# Minibinder design review: MD-2-related lipid-recognition domain-containing protein

The target is the MD-2-related lipid-recognition domain-containing protein from Ignelater luminosus.

Target sequence: MKEIILLKTIILLSSISEVLTYHQSDYRVISEWYEFIPNVKYLQNFKYINFKYNRTFHALNASAYLKINVGNNVAFSTQAYKFSSNEYRLFPLQFDANLCVCLKEDTFGLQNVYNCGNAPRCPIVKGNYSMCNWQPDYNKFPPYMPTGRYRLDLNFTYFGDMICLAKWQLEITRDIVKFPKN

Starting binder sequence: DEEARRRIIRALYRLLPRAERALEMAYEAWMDYQEEERRLEERERRNGREDEEDRRRIEFIRFIMAILQIIIFALQRLIQFLQRALKALEEQ

This is the structural model for those sequences.
Amino acid sequence: MKEIILLKTIILLSSISEVLTYHQSDYRVISEWYEFIPNVKYLQNFKYINFKYNRTFHALNASAYLKINVGNNVAFSTQAYKFSSNEYRLFPLQFDANLCVCLKEDTFGLQNVYNCGNAPRCPIVKGNYSMCNWQPDYNKFPPYMPTGRYRLDLNFTYFGDMICLAKWQLEITRDIVKFPKN
Amino acid sequence: DEEARRRIIRALYRLLPRAERALEMAYEAWMDYQEEERRLEERERRNGREDEEDRRRIEFIRFIMAILQIIIFALQRLIQFLQRALKALEEQ
């Protein structure tokens, strides 16, 4: 009975969640490090630099040549891991999404990739692409993630073939919230 | 009509923090069970032999965490829906 209700809720929510959009003002994110593992079948001359403006503001420069037209058919899957007891352990935050849908709807604040460089526009064609001084819009992240250090593993695929695997280390922090008296 | 819209907005503002609190509680439960599983697995490694009570507890914990994962995913989607509905109604 409870399982049937939960299944019905999941099915209903899935049918209305074709656009993955979040908002939060609960926590701040401090990016620590990006690591990328490109597939040379799809990406040539892949280069990236993590750099710090200060302890709390990190940015990414990246560039590559995309060797084939992938159109609107890039998927990515995200699996979160939370640092606990000296290791990253599975955290129950997982998404599967279409990249072009996310770029159109500004999912995770991704539209800011167009502020600098030459990021691909959908449908994505082969060519040289770059991004510079990029930091995600963290107010577009899922709400109420616990404080701590995380690693997000992002796998970008074209019809099941890996294009690039990204591993992103970050920290979620909070200020103490006080509610004022009238 | 405008009054119906305002009633729906008020209902969503009441529901959203409840869903968010439920998600926070589910995350806390997940982390508590995950830490207990870690301690039991570390004890097993130190002892070099499996304890039947510890093994049963680990299996129970894994079962509960699978249920919690389903609940967490459902709550994440509910919160997303409530936020989208509020945005749409308030922009009218």

All structures and binding effects described here come from computation, not from measurement.

## Helix 2 away from the contact surface

The first mutant, A66V+I70A, changes two binder residues on helix 2, neither in steady contact with the target. The pair is expected to help binding and is carried into the parent sequence. Val66 and Ala70 also make no lasting contact, but binder Gln76 gains a hydrogen bond to the backbone of target Pro92. The benefit may be indirect, through the way the helices settle together, and cannot be assigned to either change.

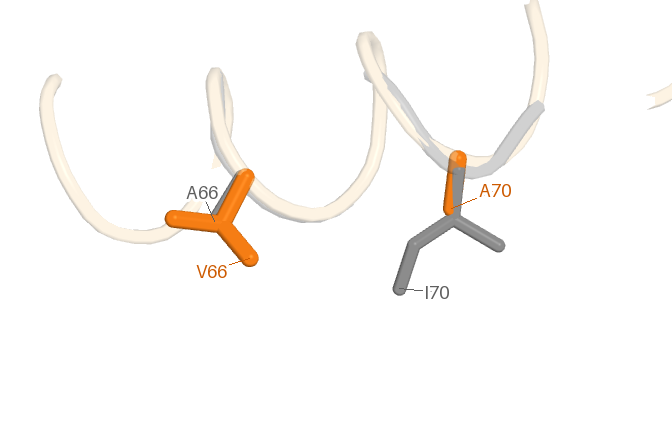
A66V+I70A, with the old binder laid onto the new pose, old side chains in gray and new ones in orange; target residues, blue in close-ups, are too distant to appear here. Only one of the repeated predictions is pictured each time, with dashes for its possible hydrogen bonds; the text follows the consensus of the predictions, so the two can differ.

## Helix 1 and the target surface around Pro92

Y27V changes binder Tyr27, which lies against target Phe91, Pro92, Tyr144 and Pro146. Predicted binding is greatly reduced. No reliable bound structure emerges, probably because a short, branched valine cannot span this patch of rings as tyrosine does.

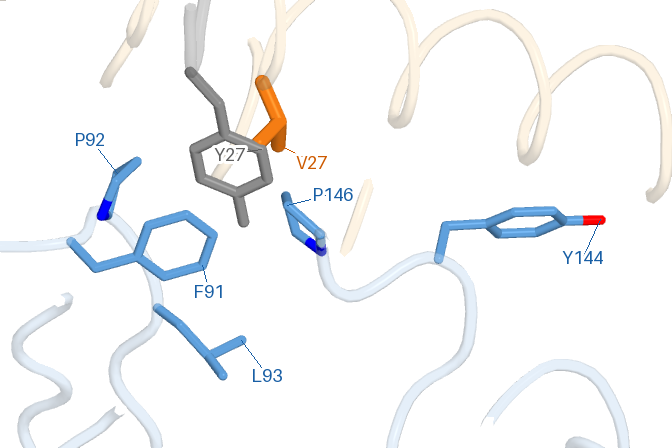
Y27V with target Phe91, Pro92, Leu93, Tyr144 and Pro146.

In P17E+W30F, binder Pro17 has no steady partner, while Trp30 rests on target Leu90 and Pro92 and hydrogen-bonds to the Leu90 backbone. This mutant is predicted to impair binding. Glu17 stays off the target, Phe30 keeps only the Pro92 contact, and binder Gln76 loses its hydrogen bond to Pro92. The smaller ring at position 30 is the likelier cause, though this pair alone cannot show it.

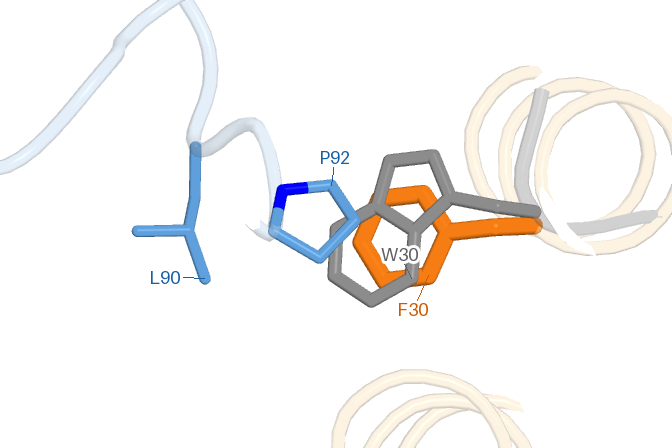
W30F in the double mutant, with target Leu90 and Pro92 and the old binder overlaid on the new pose.

W30F alone replaces the same tryptophan over target Leu90 and Pro92. It is predicted to be deleterious. Phe30 contacts both residues, but the hydrogen bond is gone and the binder shifts. Phenylalanine lacks the indole NH, which suggests that tryptophan helps position the helix by bonding to the target backbone.

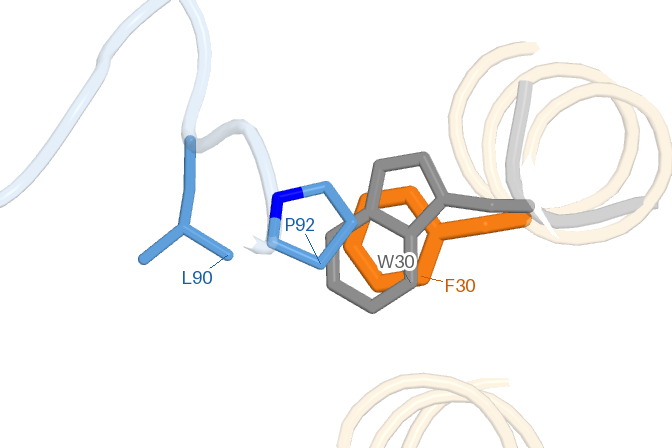
W30F with target Leu90 and Pro92, the old binder overlaid on the new pose.

E35Q+A85F changes binder Glu35, which forms a hydrogen bond with target Ser85 and a salt bridge with target Arg89, and binder Ala85, which has no steady contact. The pair is expected to hurt binding badly. Gln35 only grazes Arg89, Phe85 finds no partner, and the binder moves, with its Arg38 gaining a salt bridge to target Glu87. Losing the negative charge opposite Arg89 is a plausible cause, but the added bulk at binder position 85 may contribute.

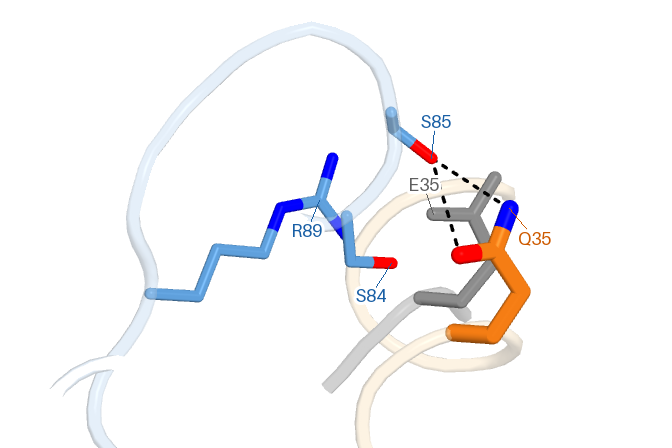
E35Q with target Ser84, Ser85 and Arg89.

R5L+Y27E replaces binder Arg5, in glancing contact with target Leu6, and Tyr27, which covers target Phe91, Pro92, Tyr144 and Pro146. Predicted binding falls sharply, and the mutant cannot be placed on the target with confidence. A carboxylate should suit this largely nonpolar patch poorly. Together with Y27V, the result points to a need for the ring, although R5L is not tested separately.

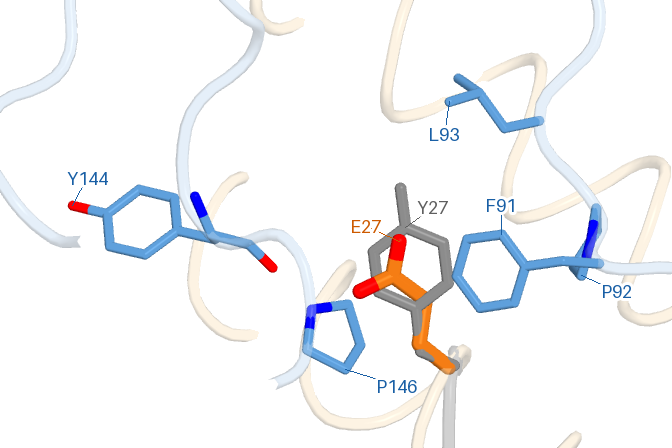
Y27E with target Phe91, Pro92, Leu93, Tyr144 and Pro146.

## The target loop from Pro142 to Pro146 and its surroundings

L23A shortens binder Leu23, which only brushes target Pro143. The change is predicted to be strongly deleterious, and no dependable complex is modelled. So light a contact does not explain the loss; in this parent sequence, leucine may support the binder's own packing.

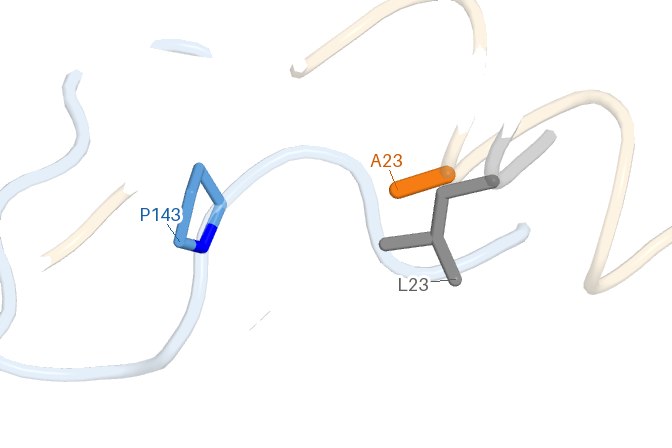
L23A with target Pro143.

Q76L replaces the helix 2 glutamine that hydrogen-bonds to the backbone of target Pro92. Predicted binding is improved, and the change joins the parent sequence. Leu76 settles against target Tyr22 and Pro143. Elsewhere, binder Gln69 meets Pro92 and binder Arg38 gains a hydrogen bond to target Ser85. Nonpolar contact with these rings appears to be worth more than the hydrogen bond it replaces.

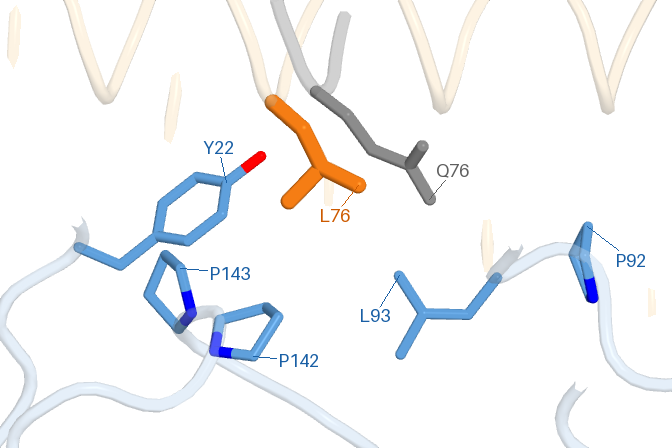
Q76L with target Tyr22, Pro92, Leu93, Pro142 and Pro143.

M31Q changes binder Met31, which lies on target Lys82 and Pro146. It is expected to hurt binding. Gln31 makes only faint contact with target Lys82, Phe91 and Pro146. Binder Glu24 also leaves target Tyr144, and a backbone hydrogen bond between binder Gln34 and target Arg89 disappears. A polar amide probably fits the proline ring and the hydrocarbon part of lysine less well than methionine does.

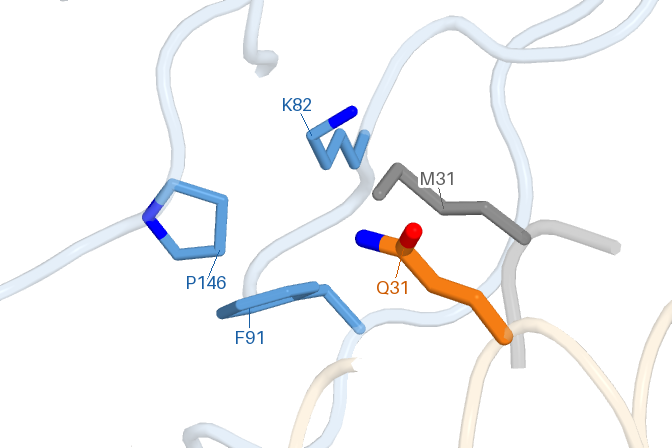
M31Q with target Lys82, Phe91 and Pro146.

R21E reverses the charge of binder Arg21, a helix 1 residue without a steady target contact. Predicted binding is essentially unchanged, so the parent sequence stands. Glu21 remains out of contact, which likely explains the tolerance. Binder Arg77 gains packing and a hydrogen bond to the backbone of target Ser14, with no evident benefit.

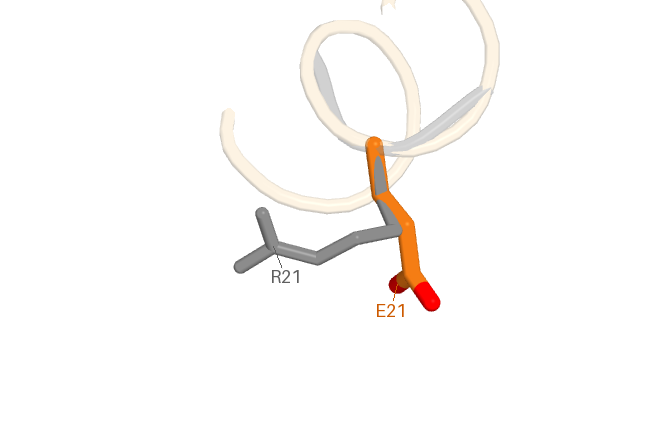
R21E, with the old binder overlaid on the new pose and no target residue near enough to draw.

L23A is now made in the parent sequence containing Leu76, where binder Leu23 lightly touches target Pro143 and Tyr144. It is predicted to impair binding severely. Ala23 holds no steady contact, and the backbone hydrogen bond between binder Gln34 and target Arg89 is lost. The effect again exceeds what the leucine's direct contacts suggest, consistent with a supporting role in this sequence.

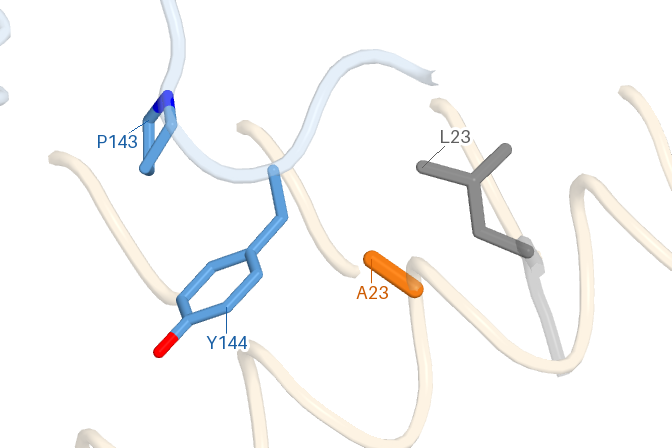
L23A with target Pro143 and Tyr144.

## Helix 2 and the target's N-terminal region

I72A+R77K changes binder Ile72, which sits on target Pro92, and Arg77, which grazes target Leu20. Predicted binding is much reduced. Ala72 scarcely reaches Pro92, while Lys77 skims target Ser14 and Ser17. Lost nonpolar cover over the proline is a reasonable explanation, but the two changes are not separated.

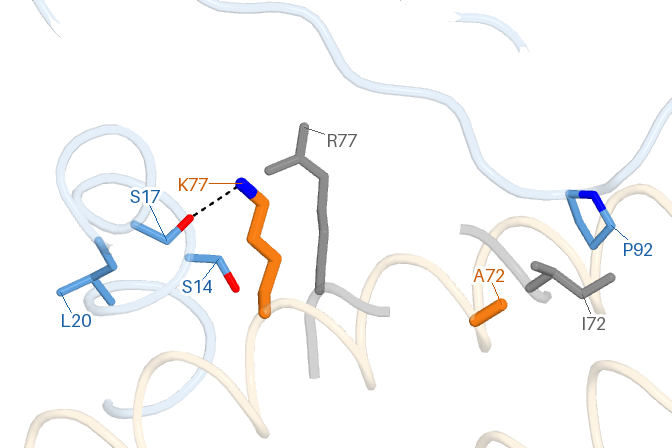
I72A+R77K with target Ser14, Ser17, Leu20 and Pro92.

F81M replaces binder Phe81, which has no lasting contact with the target. The change is predicted to be neutral and is not kept. Met81 also stays off the target, and the backbone hydrogen bond between binder Gln34 and target Arg89 is lost. That bond therefore seems unlikely to explain the earlier setbacks by itself.

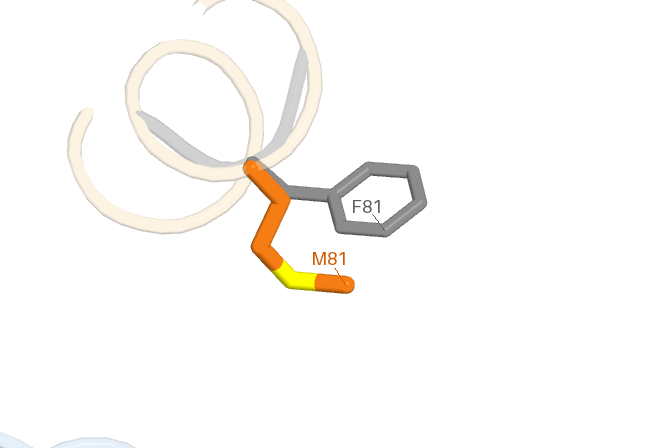
F81M, with the old binder overlaid on the new pose and no target residue within drawing range.

E20K+Q80D changes both helices: binder Glu20 packs against and hydrogen-bonds to target Tyr144, while Gln80 lies on target Leu20 and Tyr22. The pair is predicted to improve binding, and this mutant becomes the parent sequence. Lys20 keeps the packing without the hydrogen bond, and Asp80 only brushes target Thr21 and Tyr22. Binder Leu23 and Ile79 now close onto Tyr144 as binder Glu24 leaves it, while the hydrogen bonds linking binder Gln34 to target Arg89 and binder Arg38 to target Ser85 disappear. More nonpolar packing around Tyr144 may outweigh these losses, though neither change can be credited alone.

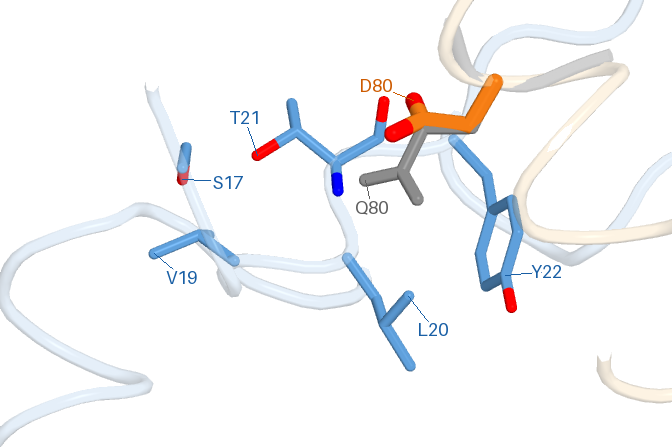
Q80D with target Ser17, Val19, Leu20, Thr21 and Tyr22.

## Contacts with target Arg89, Pro92 and Tyr144

E35L+I72M replaces binder Glu35, the salt-bridge partner of target Arg89, and Ile72, which rests on target Pro92. The mutant is expected to hurt binding greatly, and it yields no trustworthy bound arrangement. Leucine cannot pair with the arginine's charge, and flexible methionine may fit the proline less snugly than isoleucine. Either or both could be responsible.

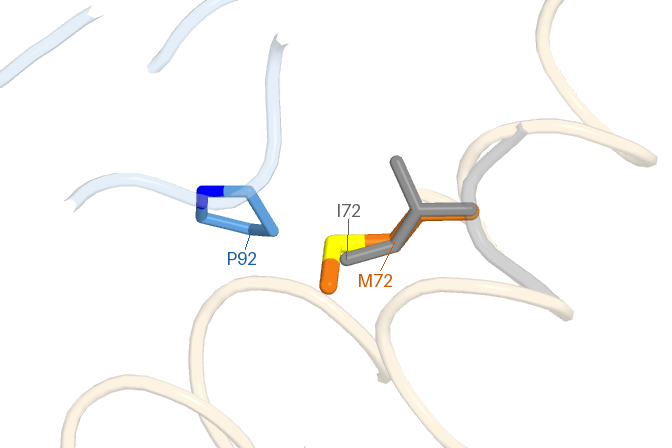
I72M with target Pro92, the mutant laid onto the earlier design's pose.

L23A is next made in the parent sequence carrying Lys20 and Asp80, where binder Leu23 packs against target Tyr144. Here predicted binding is about unchanged, and leucine is retained. The binder shifts, with Ala23 still against Tyr144. Binder Glu24 gains packing and a hydrogen bond with that tyrosine, and Lys20 forms a salt bridge with target Asp26. Meanwhile, binder Gln34 and Arg38 lose their packing on target Arg89, and Gln34 its bond to the target Leu90 backbone. The new contacts may compensate for the smaller side chain in a way the earlier sequences could not.

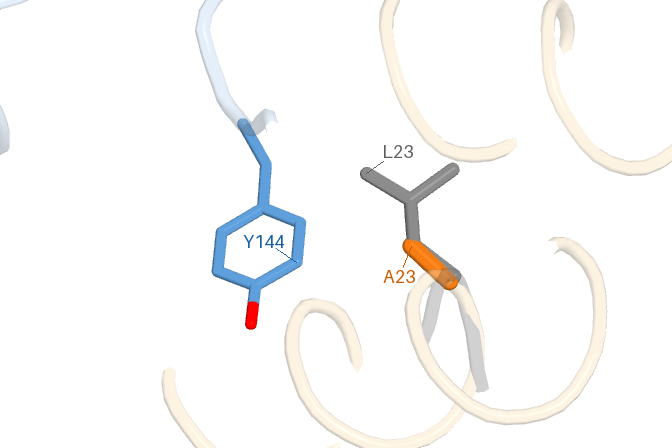
L23A with target Tyr144, the old binder overlaid on the new pose.

## Binder positions outside the interface

P17E+F60K puts charges at binder Pro17 and Phe60, neither of which has a steady target partner. The pair is predicted to be neutral and is not carried forward. Both new residues stay out of contact, although binder Arg77 gains a hydrogen bond to the backbone of target Ser14. This tolerance fits the view that W30F drives the predicted loss in P17E+W30F.

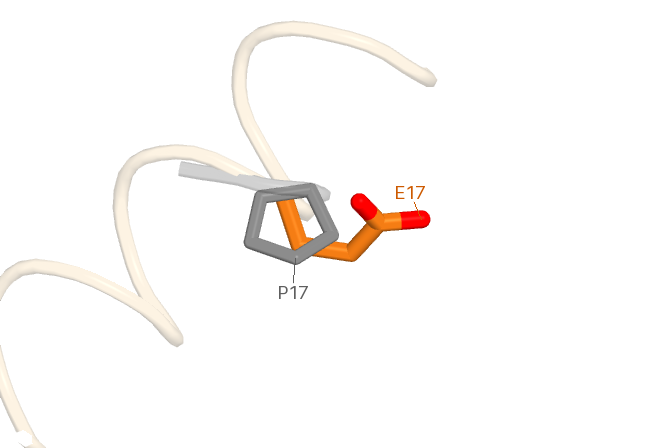
P17E, with the old binder overlaid on the new pose and no target residue close enough to show.

## The interface as a whole

The best design carries E20K+A66V+I70A+Q76L+Q80D. Its predicted binding is greatly improved over the start, and its interface is modelled with confidence.

Final binder sequence: DEEARRRIIRALYRLLPRAKRALEMAYEAWMDYQEEERRLEERERRNGREDEEDRRRIEFIRFIMVILQAIIFALLRLIDFLQRALKALEEQ

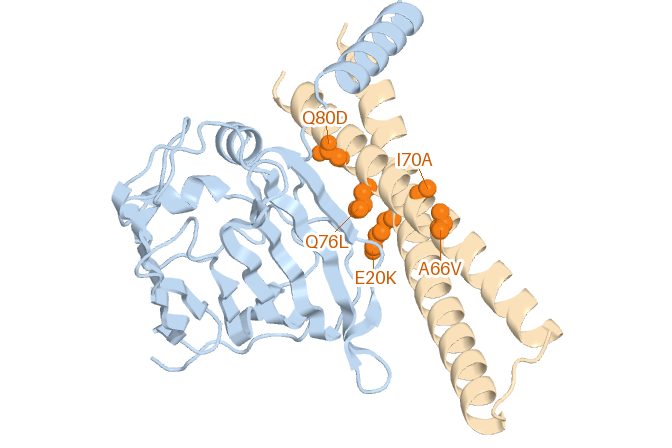
The whole final complex, with the target in pale blue, the binder in pale orange and the side chains that differ from the start as orange spheres.

The predictions favor a binder that covers the target's prolines and aromatic rings with substantial nonpolar side chains. On helix 1, that means Tyr27 over target Phe91, Pro92 and Pro146, Trp30 over target Leu90 and Pro92 with a hydrogen bond to the Leu90 backbone, and Met31 against target Lys82. Binder Lys20 and Leu23 pack against target Tyr144. Leucine is the safer choice at 23, since alanine is tolerated in only one of three backgrounds.

On helix 2, they favor leucine over glutamine at 76, against target Pro143. The best design also keeps Gln69 and Ile72 on target Pro92, and Ile79 on target Pro143 and Tyr144. Salt bridges join binder Glu35 to target Arg89 and binder Arg77 to target Glu18. An acid at 35 and isoleucine at 72 look worth keeping, though the evidence comes only from paired changes.

The predictions argue against a small or charged residue at binder position 27, a ring without a hydrogen-bond donor at 30, and a polar amide at 31. They leave more freedom at binder positions 17, 21, 60 and 81, which make no steady contact with the target.